A helical minibinder against a DUF2288 domain-containing protein

A surface that mixes charged and oily groups poses two problems at once: a partner must cover the hydrocarbon without stranding the charges away from water. The site on this DUF2288 domain-containing protein was such a surface, with the target's nonpolar I19, P26, F27, V88 and V93 lying among its charged E15, E23 and R30.

The target sequence was: MTEQTSTLYAKLLGETAVISWAELQPFFARGALLQVDAALDLVEVAEALAGDDREKVAAWLSGGGLSKVGEDAAKDFLERDPTLWAVVVAPWVVIQERAEKATLH

The starting binder, 63 residues long with three helices, was: SFSFEALQKKLLEEGSLENLSPEELELLREFYKKRMEEAEKNGEFSRPMQRLYEMFMEEEAAQ

This is the structural model for those sequences.
């Protein structure tokens, strides 16, 4: 049995893209930027936000898998300019740094 | 303020858009407009960038 993708999930996946920190930074300054832990599925989190799944959102906030981007993270993003995936779920912009494989051979 | 890089540092230090001059706000608007134009010319799907621009402009209008 193949994994089933919902219509909302598919829509949000198509609206997810790599966006630079320069483009995201004004939303950090507005307090509208949320970050998702690398182990979570960014689009699943966006789907839960869009569908007002309060139980899932509360669990992620409590566990730290979803959090507001703070000053320390913003400084780090400005300095490193890493690959960030983003999806807009108004009034939020939800991002995830793509985990780079540590293959420095 | 003449450079986008100086604007980025100001945004980091302030953590807010409230202290931006009209000139600095215009730099942000022009930055987004240019990025959208580049995406359209390159044939790239620009929906996420378009939504960021629209969201930025809506907040400015609402004050």

All structures and binding outcomes here were predicted, not measured. Each round applied one or more swaps to the running best binder.

In round 1, L11I in the first helix was predicted to strengthen binding and was kept. Leucine had touched target Q25 and P26, whereas isomeric isoleucine, branched nearer the backbone, touched only Q25. Binder L52 also gained contact with target E23, but these small shifts did not clearly explain the benefit.

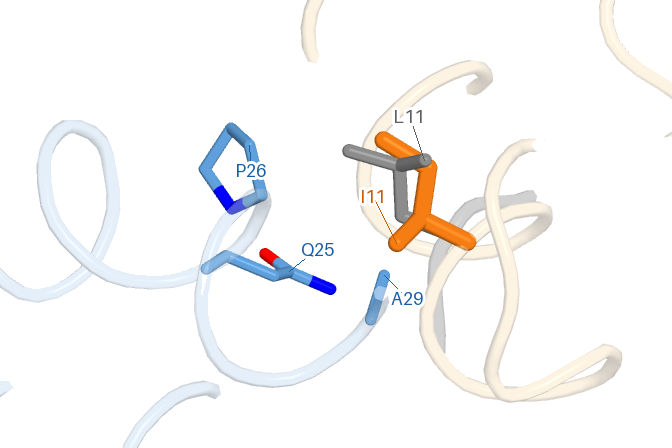
L11I is shown near target Q25, P26 and A29, with the old side chain gray, the new one orange and target residues blue. Here and below, any dashes link polar atoms that lie close in one sampled model; the discussion ignores those that don't recur across predictions.

Round 2 combined K9R, L12V and R47I, a likely improvement that was carried forward. Valine 12 retained leucine's contacts with target A74 and K75 and added W21 and L78, suggesting a snugger fit. In the third helix, isoleucine 47 still lay against target E15 but gave up the salt bridge, while position 9 continued to graze target L78. Binder Q8 lost a backbone hydrogen bond with target Q25. No single swap could be credited.

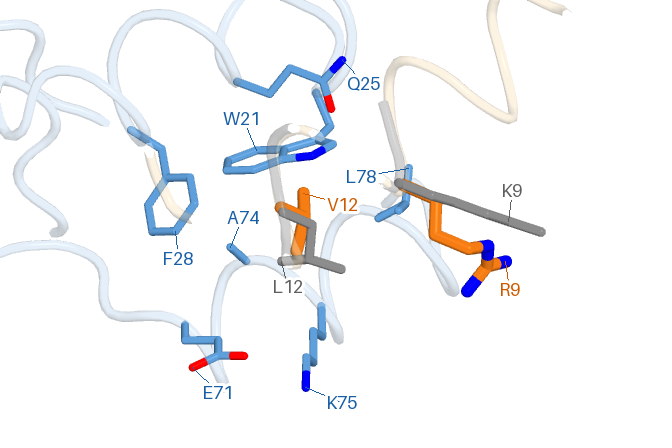
L12V and K9R are shown with target W21, A74, K75 and L78.

In predicted binding, F4L in round 3 was a step backward from the running best. The phenylalanine, early in the first helix, had rested on target A22, and leucine found no lasting contact, perhaps for lack of reach. The return of binder Q8's hydrogen bond did not compensate.

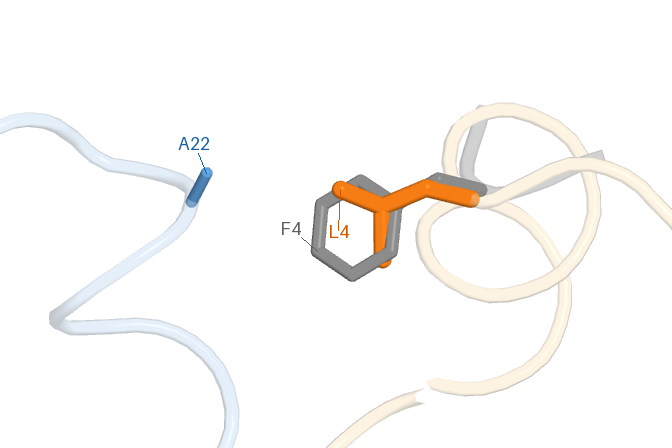
F4L is shown beside target A22.

With I11V, R35Y and F56L in round 4, the binder was expected to bind far less strongly. No reliable bound arrangement emerged. Binder I11 had touched target Q25, R35 in the second helix had paired with target E23, and F56 in the third had covered target P26 and R30. Removing a charge while shrinking two nonpolar groups plausibly loosened all three helices' hold.

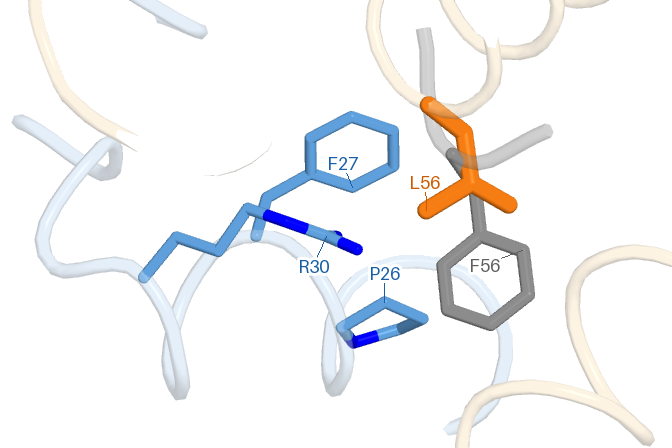
F56L is shown with target P26, F27 and R30.

Round 5, with P48L, M49N and L52G in the third helix, was likely a large setback. The model could not place this variant with confidence. Binder P48 had sat by target I19 and its neighbors, M49 on target E23, and L52 on target F27, V88 and V93. Glycine offers no side chain to such a patch and tends to destabilize helices, though the other swaps may have contributed.

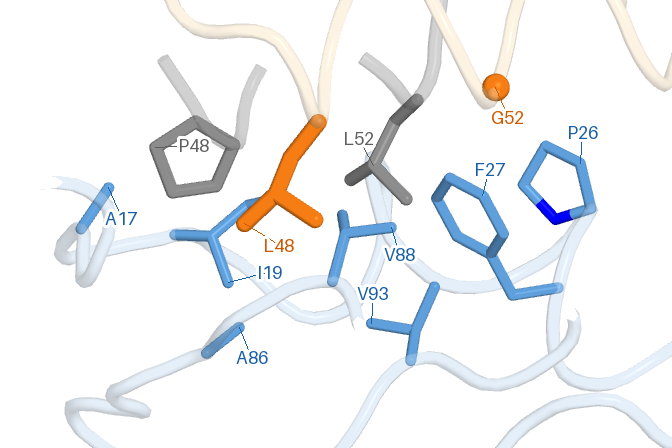
P48L and L52G are shown with target I19, F27, V88 and V93.

For computed binding, P48A and M49F in round 6 improved on the running best, and both were retained. Proline had touched target E15, T16, A17, I19 and A86; alanine kept only I19, which binder L52 now reached as well. Phenylalanine lay against target E23, as methionine had. Alanine may have let the helix settle differently, or the ring may have covered the glutamate's hydrocarbon stem better.

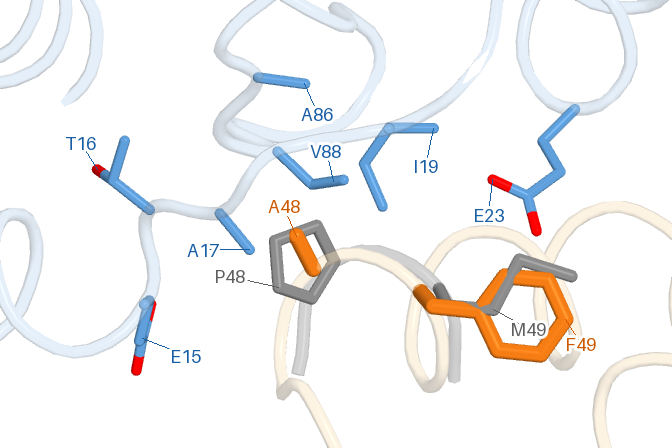
P48A and M49F are shown with target A17, I19, E23 and A86.

Round 7 introduced I11T, I47Y and R51I, which were predicted to weaken binding greatly. The complex became too uncertain to interpret. Binder R51, in the third helix, had both formed a salt bridge with target E15 and leaned on target V88. Isoleucine could offer only the nonpolar half of that service, one possible cause alongside the changes facing target Q25 and E15.

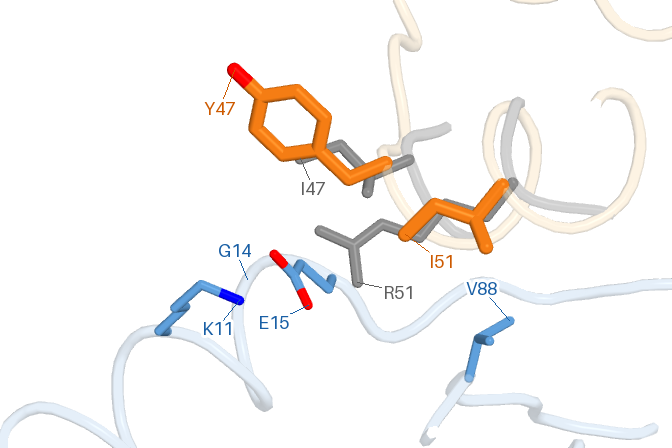
R51I and I47Y are shown with target K11, E15 and V88.

K33R, I47R and A48L, in round 8, were likely a setback. Binder position 33 stayed clear of the target. Leucine 48 extended alanine's contact with target I19 to A17, A86 and V87, but arginine 47 only brushed target G14 and did not recover its original bridge to E15. Broader contact at one position did not ensure a better design.

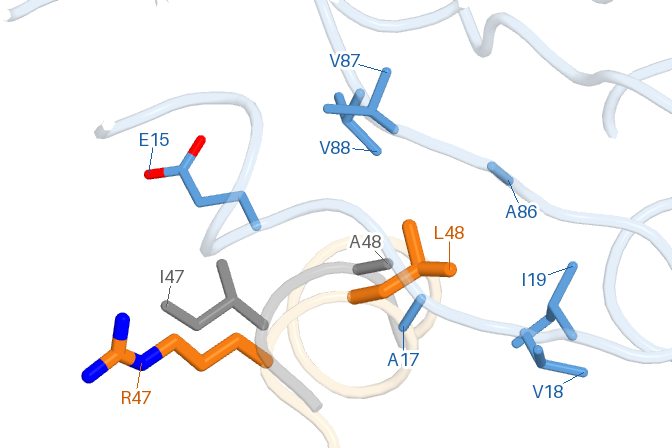
A48L and I47R are shown with target E15, A17, I19 and A86.

In modelled binding, round 9's F31Q, R35F and F49G fell far behind the running best. Glutamine 31, in the second helix, lost the ring's hold on target A22 and E23. Phenylalanine 35 touched both but could not form arginine's salt bridge, and glycine 49 left E23 altogether. All three swaps thus altered the surroundings of one target glutamate, which probably needed both cover and a countercharge.

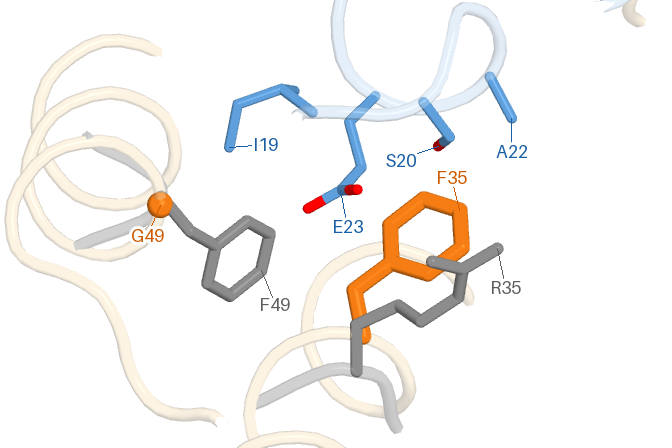
R35F and F49G are shown with target I19, A22 and E23.

Given F4Y, R35L and F56S in round 10, the binder was expected to hold much more weakly. Its placement was unresolved. Binder F4 had by now only skimmed target A22, so the likelier causes were the removal of R35's charge from target E23 and of F56's ring from target P26.

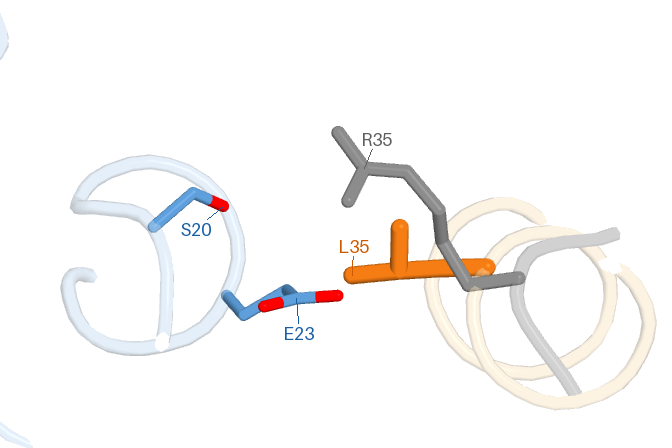
R35L is shown near target S20 and E23, with the variant laid onto the earlier design's pose.

Round 11 paired I47S with F49M, probably a severe setback. Serine merely grazed target G14 and E15, where isoleucine had rested against E15, and methionine met target I19 in place of E23. Less nonpolar cover for the two glutamates may have been responsible.

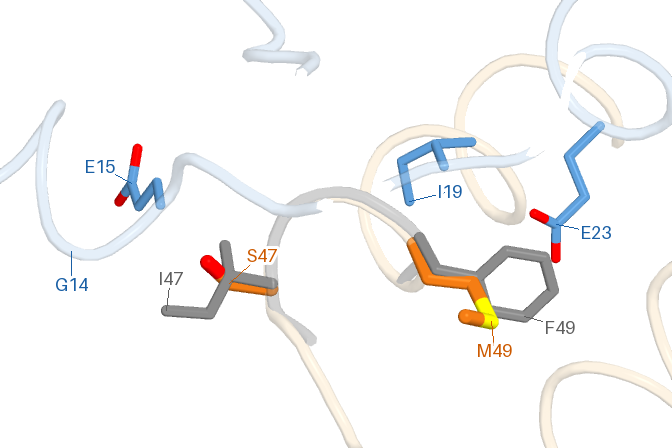
F49M and I47S are shown with target G14, E15, I19 and E23.

In predicted binding, G15Y, S16F and L52Y in round 12 were a long step backward. No dependable complex was obtained. The binder's two small loop residues had lightly touched the target around A29, while L52 had nestled among target I19, F27, V88 and V93. Aromatic rings may have been too bulky in either place.

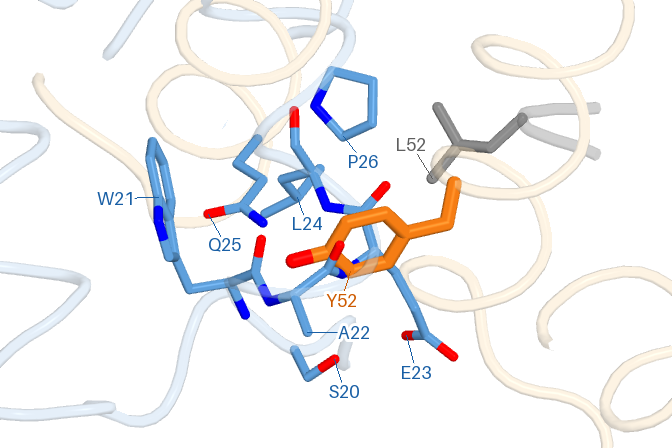
L52Y is superimposed on the earlier design's pose, with target residues S20 through P26.

Round 13's Q8D, L17K and L52K were computed to make binding far weaker. Again the binder found no convincing position. Its Q8 had lain on target Q25 and L78, and its loop residue L17 on target P26 and A29. All three swaps put charges at packing positions, and burying lysine 52 in the target's nonpolar patch would presumably have been costly.

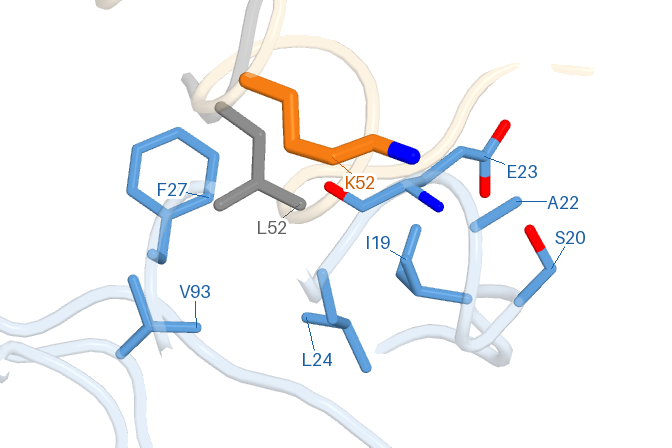
L52K is superimposed on the earlier design's pose, with target I19, E23, F27 and V93.

L7V with S46T, in round 14, was likely a wash and was not kept. Neither side chain at binder position 7 engaged the target steadily. In the loop before the third helix, threonine 46 settled on target A17, where serine had only brushed A17 and I19, without evident net benefit.

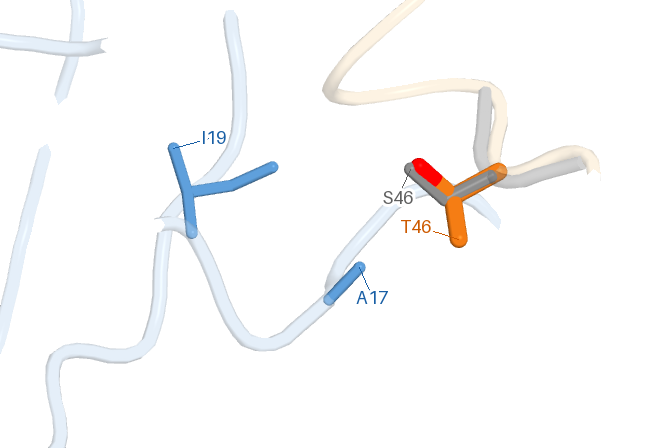
S46T is shown beside target A17 and I19.

For modelled binding, Q8R, F31D and A48V in round 15 marked a large retreat from the running best. Aspartate 31 lost contact with target A22 and E23, possibly repelled by the latter. Arginine 8 traded target L78 for A22. Valine 48 touched more of the target than alanine had, but binder L52 slipped off target V88 and binder L17 off target P26. A new salt bridge from binder E59 to target R30 did not make up the difference.

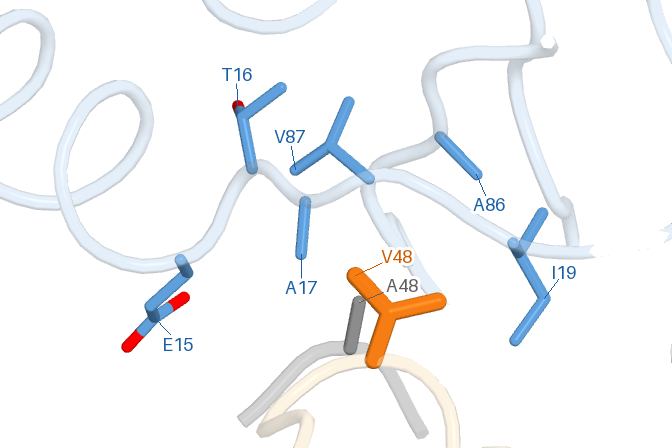
A48V is shown with target T16, A17, I19 and A86.

With K41R in round 16, the binder was predicted to bind about as strongly, and the running best stood. The swap preserved the charge at a second-helix position that had no stable target contact before or after.

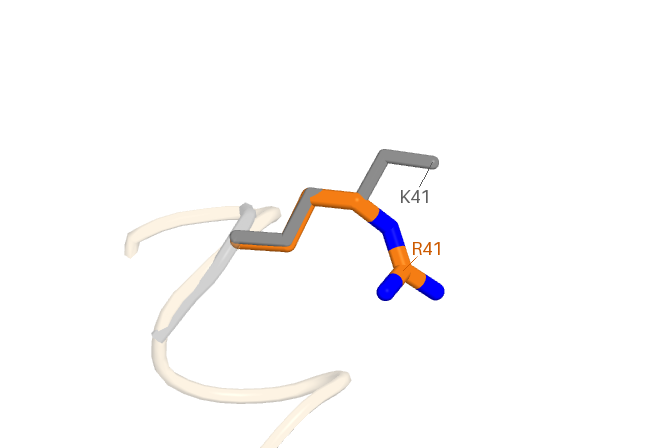
K41R is shown with no target residue close enough to draw.

Round 17 brought N19G, F45L and S46T, a likely improvement that was adopted. Of these loop residues only threonine 46 held a steady contact, again with target A17. Since S46T had brought no gain alongside L7V, the other swaps may have helped through loop shape, although the contacts left this unexplained.

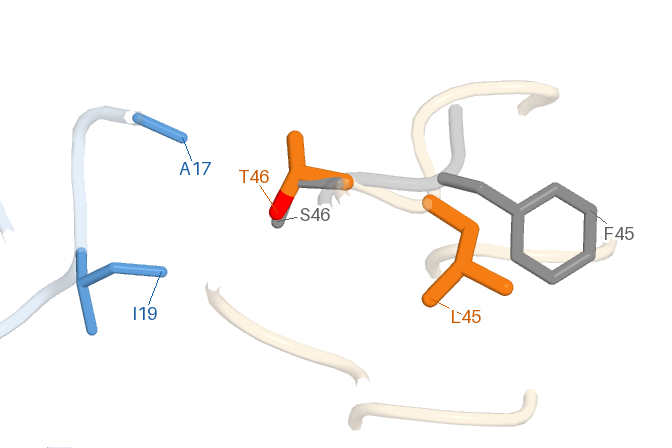
S46T and F45L are shown with target A17 and I19.

That design was the overall best, with a confidently modelled interface and far better predicted binding than the start. It carried K9R, L11I, L12V, N19G, F45L, S46T, R47I, P48A and M49F: SFSFEALQRKIVEEGSLEGLSPEELELLREFYKKRMEEAEKNGELTIAFQRLYEMFMEEEAAQ

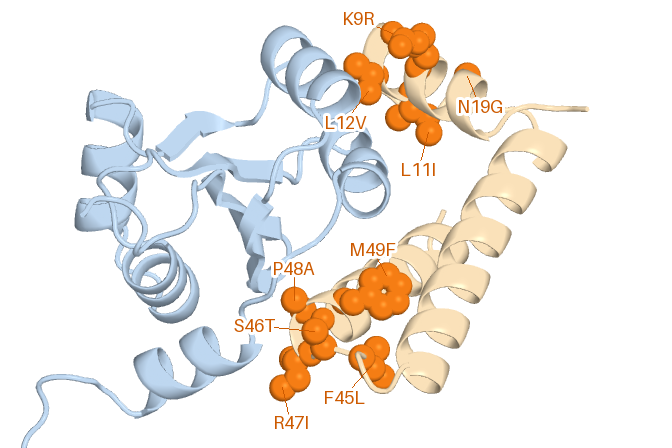
The final complex is shown with the target pale blue, the binder pale orange and side chains that differ from the start as orange spheres.

The predictions favored a binder with leucine 52 on the target's I19, F27, V88 and V93 patch, flanked by binder M55 on target F27 and by binder F56 and L17 on target P26. Around target E23 they favored aromatic rings at binder positions 31 and 49 and arginine at 35, with binder Y32 hydrogen bonding to the glutamate's backbone. Target E15 was met by binder R51 and I47, and target R30 by binder E59 and E60. Branched I11 and V12 suited the binder's first helix, and small A48 its third.

The predictions disfavored designs that removed arginine 35 or 51, gave up the rings at 4, 31, 49 or 56, enlarged alanine 48, or put glycine, tyrosine or lysine at 52. Apart from L11I and F4L, these preferences were inferred from swaps made in combination.